Fitting a nanobody to a DUF3263 protein

An arginine near the end of the target's chain offers a binder both a long side chain to lean on and a charged tip for hydrogen bonds. It belongs to a helical site on a DUF3263 domain-containing protein from Dermabacteraceae.

Target: MTDAPDPTEPGEPTGLSDDARALIDLESRTFRSVGAKEKRIRDELGLTSIQYHVRLNRLLDDPAALAYAPALINRLRERRR

Starting nanobody: EVQLVESGGGLVQPGRSLTLSCAASGFTFSNYLMGWYRQAPGKQRELVAAIGDGVTDYADSVKGRFTISRDNAKNSIYLQMNSLRPEDTALYYCARILLPTLGEDVVWGQGTQVTVSS

Here is the predicted structure of the unmutated complex.
């Protein structure tokens, strides 16, 4: 095996991962019910509602998430106080 | 009324351990995602650890050193903090975490101070 960097090579953290973008995009959408949103979370992201909310809460403090979706992130931050 | 009461903060030397506790009341505790946040002077409050039903997550800076746990019978969560460092110095808050899907805002405790200094 070579010592070449793997696909997850460390570099400059200048953006948002595909998974994080998908999560934020889902949060930006409107759903007819809580159940409908939870089904889409499971189907699109492969996450339970709890996993989704843990990740969302971490993203609220991530500068890359703020740069990607400033209106959403600021709105959710205001609901934290 | 929802209330969260933290305890267990204090002054400790680097490399030592401390356990924080949070007692919750006024809601069906086992149904909710709970967590610990911290805020150092001049910094924004950050999520340190979160716990739901069988699911935990941690900030990268504390993985392997901090452990969150919950006891639904006591309506309580805990944060075991091992190998403490000066950069862990902060006001630590218990929280019922933001659940936008359920339309519920964060509920905060009053905070307990942790100071790590030699």
């Amino acid at each position: 095996m070579t010592d070449a960097p793997d696909p997850t090579e460390p570099g400059e953290p200048t953006g948002l991962s595909d998974d994080a973008r998908a999560l934020i995009d889902l949060e930006s959408r409107t759903f007819r019910s809580v159940g409908a949103k939870e089904k889409r979370i499971r189907d699109e992201l492969g996450l339970t509602s709890i996993q989704y909310h843990v990740r969302l809460n971490r993203l609220l403090d991530d500068p890359a998430a703020l740069a990607y979706a400033p209106a959403l992130i600021n709105r959710l931050r205001e609901r934290r106080r | 009324e929802v209330q969260l009461v933290e305890s267990g903060g204090g002054l400790v030397q680097p490399g030592r351990s401390l356990t924080l506790s949070c007692a919750a009341s006024g809601f069906t505790f086992s149904n909710y995602l709970m967590g610990w946040y911290r805020q150092a002077p001049g910094k924004q409050r950050e999520l340190v650890a979160a716990i739901g039903d069988g699911v935990t997550d941690y900030a990268d800076s504390v993985k392997g050193r901090f452990t969150i746990s919950r006891d639904n019978a006591k309506n309580s969560i805990y944060l075991q903090m091992n190998s403490l460092r000066p950069e862990d110095t902060a006001l630590y808050y218990c929280a019922r975490i933001l659940l936008p899907t359920l339309g519920e805002d964060v509920v905060w405790g009053q905070g307990t101070q942790v100071t790590v200094s030699s």

All structures and binding verdicts here come from computation, not experiment. Numbering is sequential along each chain, making that arginine Arg79. Each variant mutates the working design, the best nanobody so far, in its binding loops, CDR1 to CDR3.

What happens with serine in place of Val55, a CDR2 residue resting on the target's Ile50 and Gln51?

Result: The variant is inferior by the score, with no reliable pose. In this setting, valine's nonpolar contact may help seat the loop.

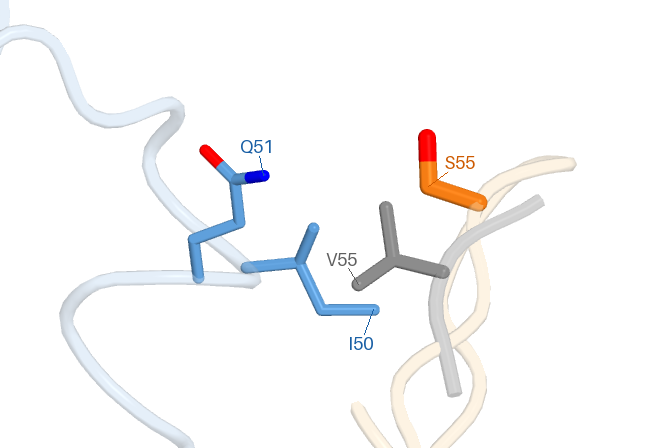
Serine (orange) in place of Val55 (gray), with target residues Ile50 and Gln51 (blue). Each close-up shows one of several predicted models, with close polar atoms joined by dashes; a bond that most other predictions lack is treated as absent in the text.

In CDR3, Leu98 lies against the target's Leu76, Arg79 and Arg80, and its backbone hydrogen-bonds to Asn57. How does serine fare in its place?

Result: By the score it is inferior, and the binder's placement is uncertain. Serine is probably too small and polar to cover this patch.

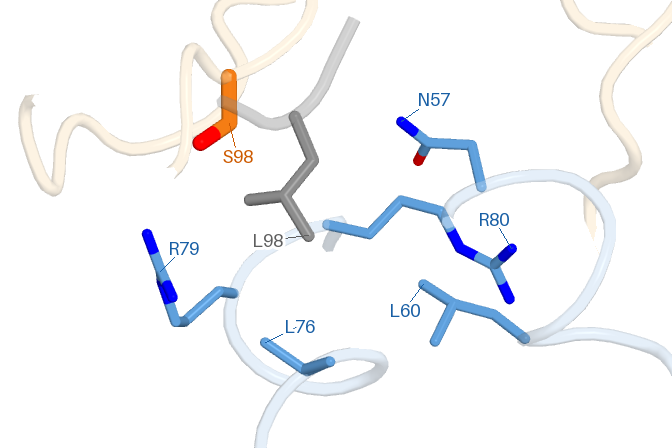
Serine in place of Leu98, with target Asn57, Leu76, Arg79 and Arg80.

What about valine in place of Ala50, glutamine in place of Asp57 and asparagine in place of Leu99? Ala50 and Asp57 touch target Val54, Asp57 forms a salt bridge with target Arg58, and Leu99 meets target His53.

Result: The combination is inferior by the score and yields no trustworthy structure. Removing the charge pair could contribute, but no mutation is tested alone.

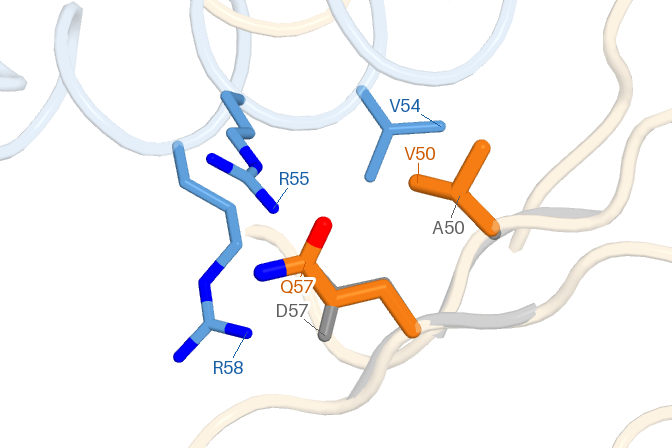
Gln57 and Val50 laid onto the earlier pose, with target Val54, Arg55 and Arg58.

Gly52 grazes target Ile50, Ile97 contacts target Asn57, and Gly103's backbone bonds to target Arg79. What follows from tyrosine, valine and glutamate in their respective places?

Result: The score is about level, and the working design stays. Tyr52 and Val97 behave like their predecessors. Glu103 loses the Arg79 bond, but the binder's Pro100 and Glu104 gain backbone bonds there, perhaps compensating.

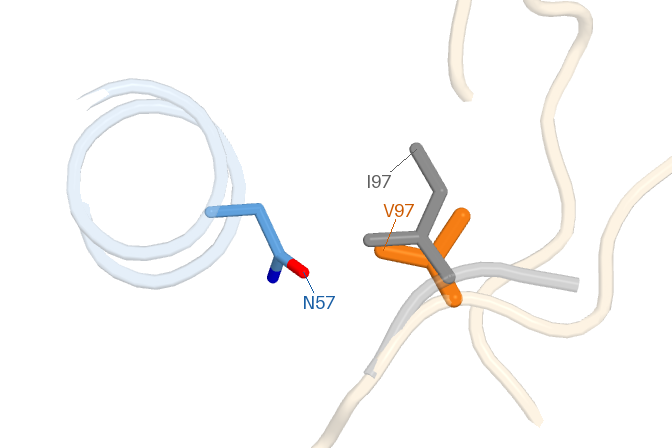
Valine in place of Ile97, with target Asn57.

How does the patch around target Arg79 receive lysine in place of Leu98 and asparagine in place of Gly103, both of which contact it?

Result: This variant is inferior by the score and cannot be placed with confidence. Lysine may be unwelcome among arginines, though Asn103 could also matter.

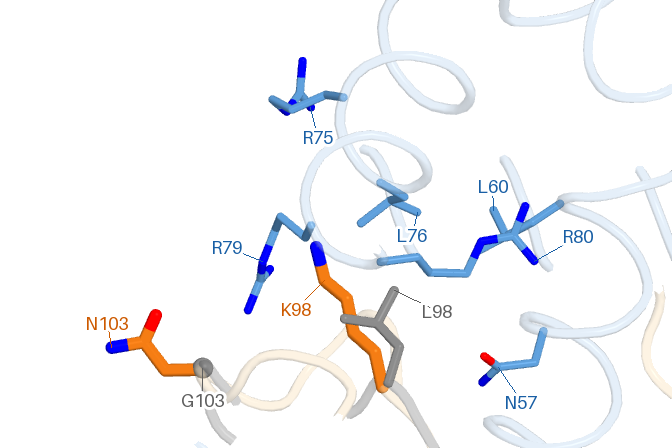
Lys98 and Asn103 laid onto the earlier pose, with target Arg75, Leu76, Arg79 and Arg80.

In CDR1, Leu33 sits against the target's His53 and Val54. What if phenylalanine takes its place, with threonine in place of Gly52 near target Ile50?

Result: The pair is inferior by the score. Crowding is conceivable, but there is no dependable pose to show it.

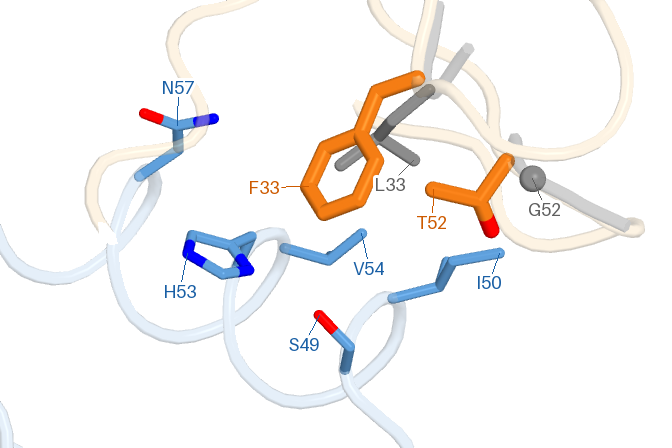
Phenylalanine and threonine in place of Leu33 and Gly52, with target Ile50, His53 and Val54.

What does leucine do in place of its isomer Ile97, which touches target Asn57?

Result: It is superior by the score and enters the working design. Leu97 still meets Asn57, while the binder's framework residues Tyr37 and Trp108 gain contacts with target Arg80, and its Tyr58 and Asp60 release target Arg58. The different branching may let the binder settle differently.

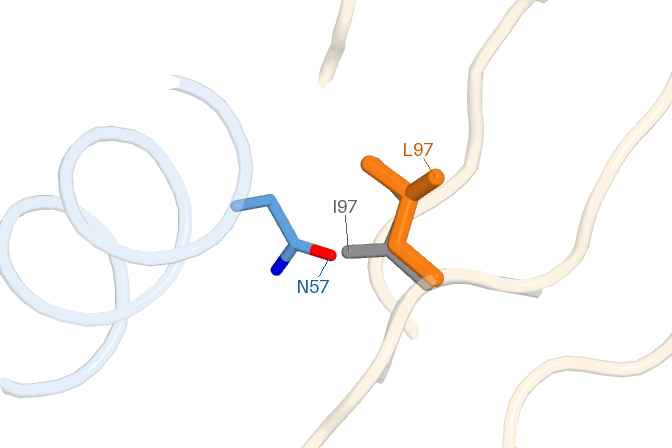
Leucine in place of Ile97, with target Asn57.

What comes of leucine in place of Gly52 and isoleucine in place of both Val55 and Leu97? Gly52 skims target Ile50, Val55 now touches target Ile50, Gln51 and Val54, and Leu97 meets target Asn57.

Result: The variant is far inferior by the score, its pose unresolved. Undoing Leu97 probably costs something, and the bulkier CDR2 may add to it.

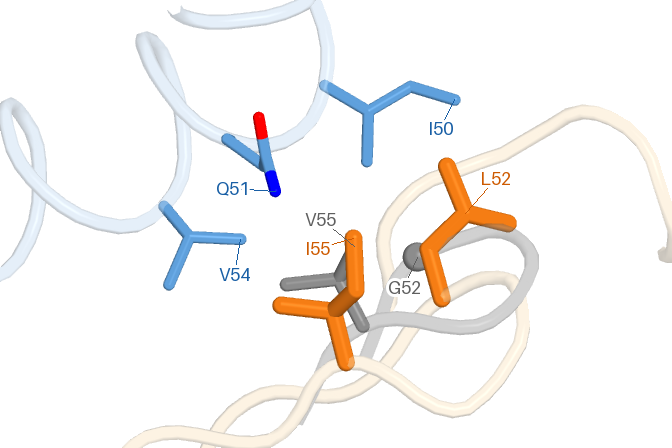
Isoleucine and leucine in place of Val55 and Gly52, with target Ile50, Gln51 and Val54.

Gly52 hardly reaches target Ile50, and Leu99 touches only target His53. How do lysine in place of Gly52 and tryptophan in place of Leu99 fare?

Result: Far superior by the score, this becomes the working design. Lys52 lies against Ile50, and Trp99 spans target Ser49, Ile50 and His53. The CDR3 backbone gains bonds to target Arg79, although the binder's Thr101 loses its bonds to target Lys37 and His53. Broader coverage of the helix is the likely benefit, with each mutation's share unknown.

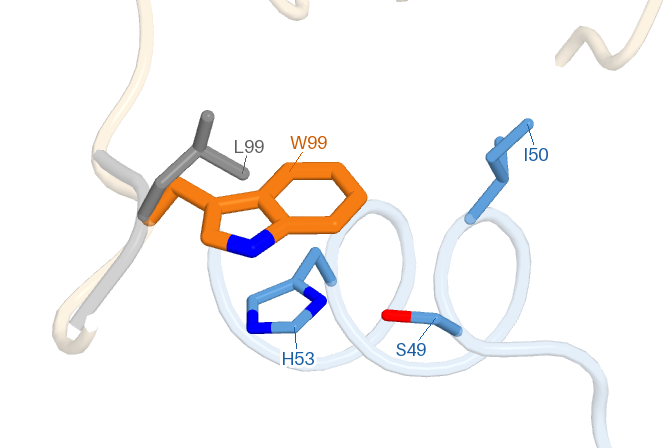
Tryptophan in place of Leu99, with target Ser49, Ile50 and His53.

What about phenylalanine in place of Asp57, isoleucine in place of Pro100 and tyrosine in place of Val106? Asp57 pairs with target Arg58, Pro100 meets target Leu56 and Arg79, and Val106 meets target Arg79 and Arg80.

Result: The score rates this far inferior, and the pose shifts. Phe57 touches Arg58 without a salt bridge, Ile100 trades Leu56 for target Leu76, and Tyr106 hydrogen-bonds to target Asn57. The new contacts may not make up for the lost charge and proline's rigidity.

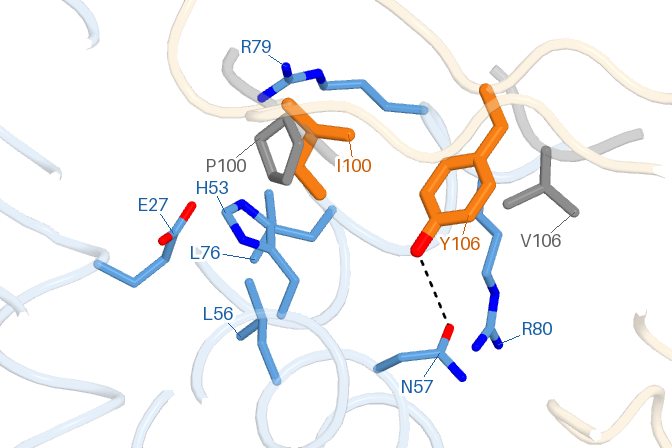
Isoleucine and tyrosine in place of Pro100 and Val106, with target Leu56, Asn57, Leu76, Arg79 and Arg80.

Phe29 has no lasting target contact, Val55 rests on target Ile50, and Gly103 now only brushes target Arg79. What happens with isoleucine, serine and aspartate in their respective places?

Result: The trio is superior by the score and is carried forward. Ser55 keeps the Ile50 contact, the binder's Asp103 and Leu102 make backbone bonds to Arg79, and its Arg45 meets target Asp61. A better-seated CDR3 may be responsible. Serine alone was unfavorable earlier, so its cost may be offset here or depend on its neighbors.

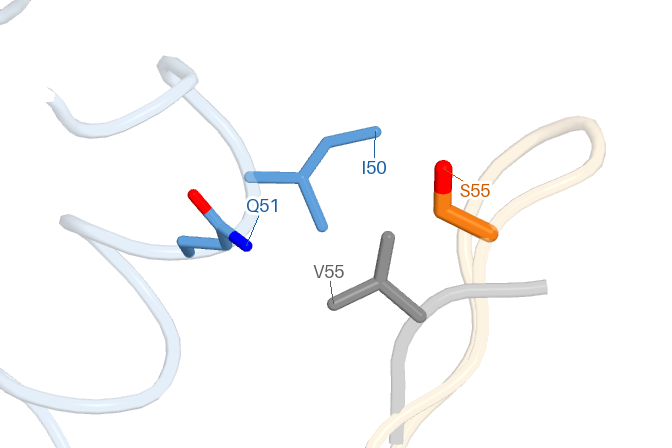
Serine in place of Val55, with target Ile50 and Gln51.

What follows from serine in place of Asp57, the partner of target Arg58, and tyrosine in place of Pro100, now nestled against target Glu27, Leu56 and Leu76?

Result: This is far inferior by the score. Ser57 loses the salt bridge, and Tyr100 lies elsewhere, against target Val34, Lys37, Glu38, Ile41 and His53. Its ring may not fit where proline sat.

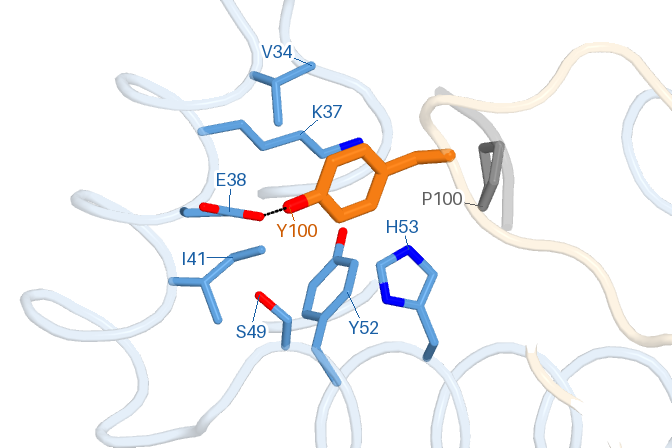
Tyrosine in place of Pro100, with target Val34, Lys37, Glu38, Ile41 and His53.

Leu33 contacts target His53 and Val54, Lys52 target Ile50, and Val106 target Arg79 and Arg80. How does the design respond to histidine in place of the first two and glutamine in place of the third?

Result: It comes out far inferior by the score. His33 leaves Val54 and bonds to target Ser49, His52 keeps Ile50, and Gln106 retains its backbone bond to Arg79 but not its packing there. The binder's Trp99 loses Ser49 and Ile50, suggesting that His33 competes for that surface.

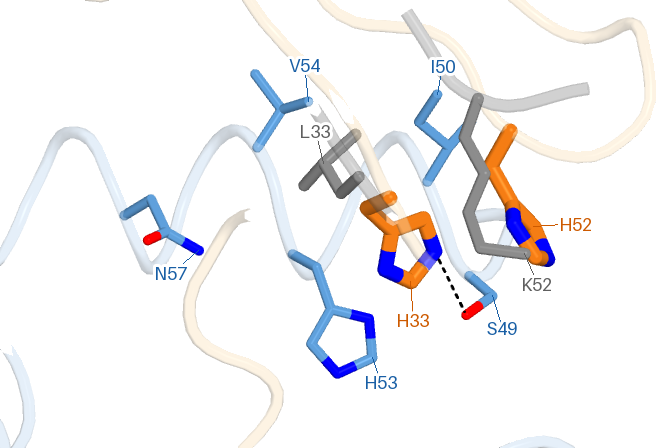
Histidines in place of Leu33 and Lys52, with target Ser49, Ile50, His53 and Val54.

Asp57 and Asp105 form salt bridges with target Arg58 and Arg79, respectively. What about methionine in place of Asp57 and glutamate in place of Asp105?

Result: By the score, the pair is far inferior. Met57 lies on target Ile50, Gln51 and Val54, while Glu105, though still acidic, scarcely meets Arg79. Losing these salt bridges is the likely cause.

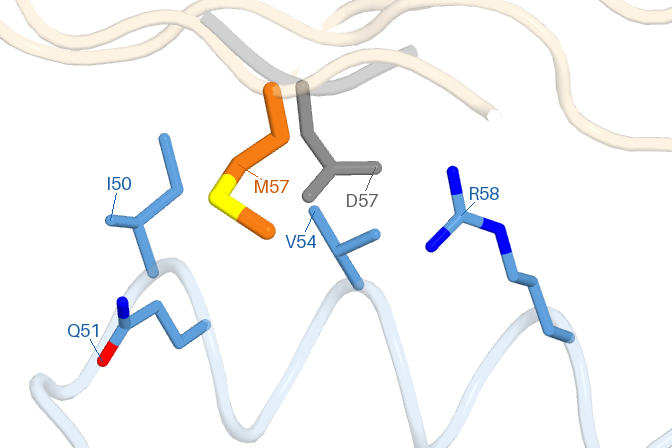
Methionine in place of Asp57, with target Ile50, Gln51, Val54 and Arg58.

What happens with isoleucine in place of Leu97, beside target Asn57, and asparagine in place of Trp99, which covers target Ser49, Ile50 and His53?

Result: The variant is far inferior by the score. Ile97 keeps Asn57, but Asn99 reaches only His53, hydrogen-bonding to it, and the binder's Arg45 loses target Asp61. Both the smaller footprint and the return to isoleucine plausibly contribute.

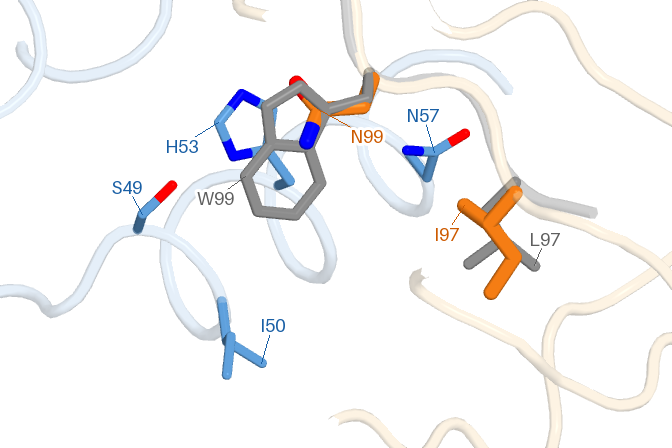
Asparagine and isoleucine in place of Trp99 and Leu97, with target Ser49, Ile50, His53 and Asn57.

What comes of threonine in place of Trp99 and lysine in place of both Pro100 and Thr101? This stretch runs from the target's Ile50 and His53 past Leu56 to Val34.

Result: It proves far inferior by the score. The new residues only brush target His53 or Arg79. Lost packing probably matters, as may added positive charge near a basic surface.

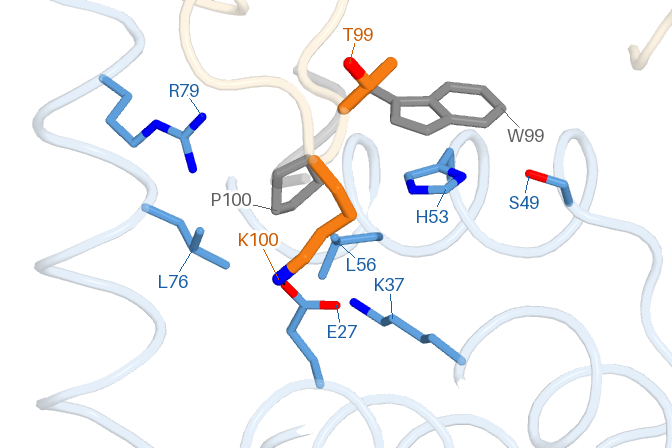
Lysine and threonine in place of Pro100 and Trp99, with target Glu27, His53, Leu56 and Arg79.

The best design overall carries Ile29, Lys52, Ser55, Leu97, Trp99 and Asp103. It is far superior to the start by the score, and its interface is predicted with confidence.

Final nanobody: EVQLVESGGGLVQPGRSLTLSCAASGFTISNYLMGWYRQAPGKQRELVAAIKDGSTDYADSVKGRFTISRDNAKNSIYLQMNSLRPEDTALYYCARLLWPTLDEDVVWGQGTQVTVSS

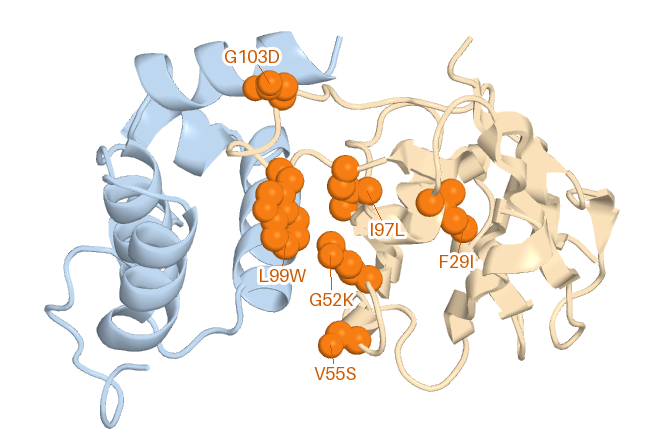
The final complex, with the target pale blue, the binder pale orange and the changed side chains as orange spheres.

The predictions favor a binder whose CDR3 supplies close nonpolar packing: Leu97 at target Asn57, Leu98 at target Leu76, a broad aromatic at 99 across target Ser49, Ile50 and His53, and a compact proline at 100 against target Leu56. Leu33 and Lys52 support this on the target helix bearing Ile50 and Val54.

They also favor answering the target's arginines, with the binder's Asp57 at Arg58, its Asp105 and CDR3 backbone at Arg79, and its Tyr37, Val106 and Trp108 at Arg80. They disfavor giving up those salt bridges, putting small polar residues or lysines at binder positions 98 to 100, and placing a ring at position 33. Most of these preferences rest on grouped mutations, and those for leucine at 97 and 98 have the most direct support.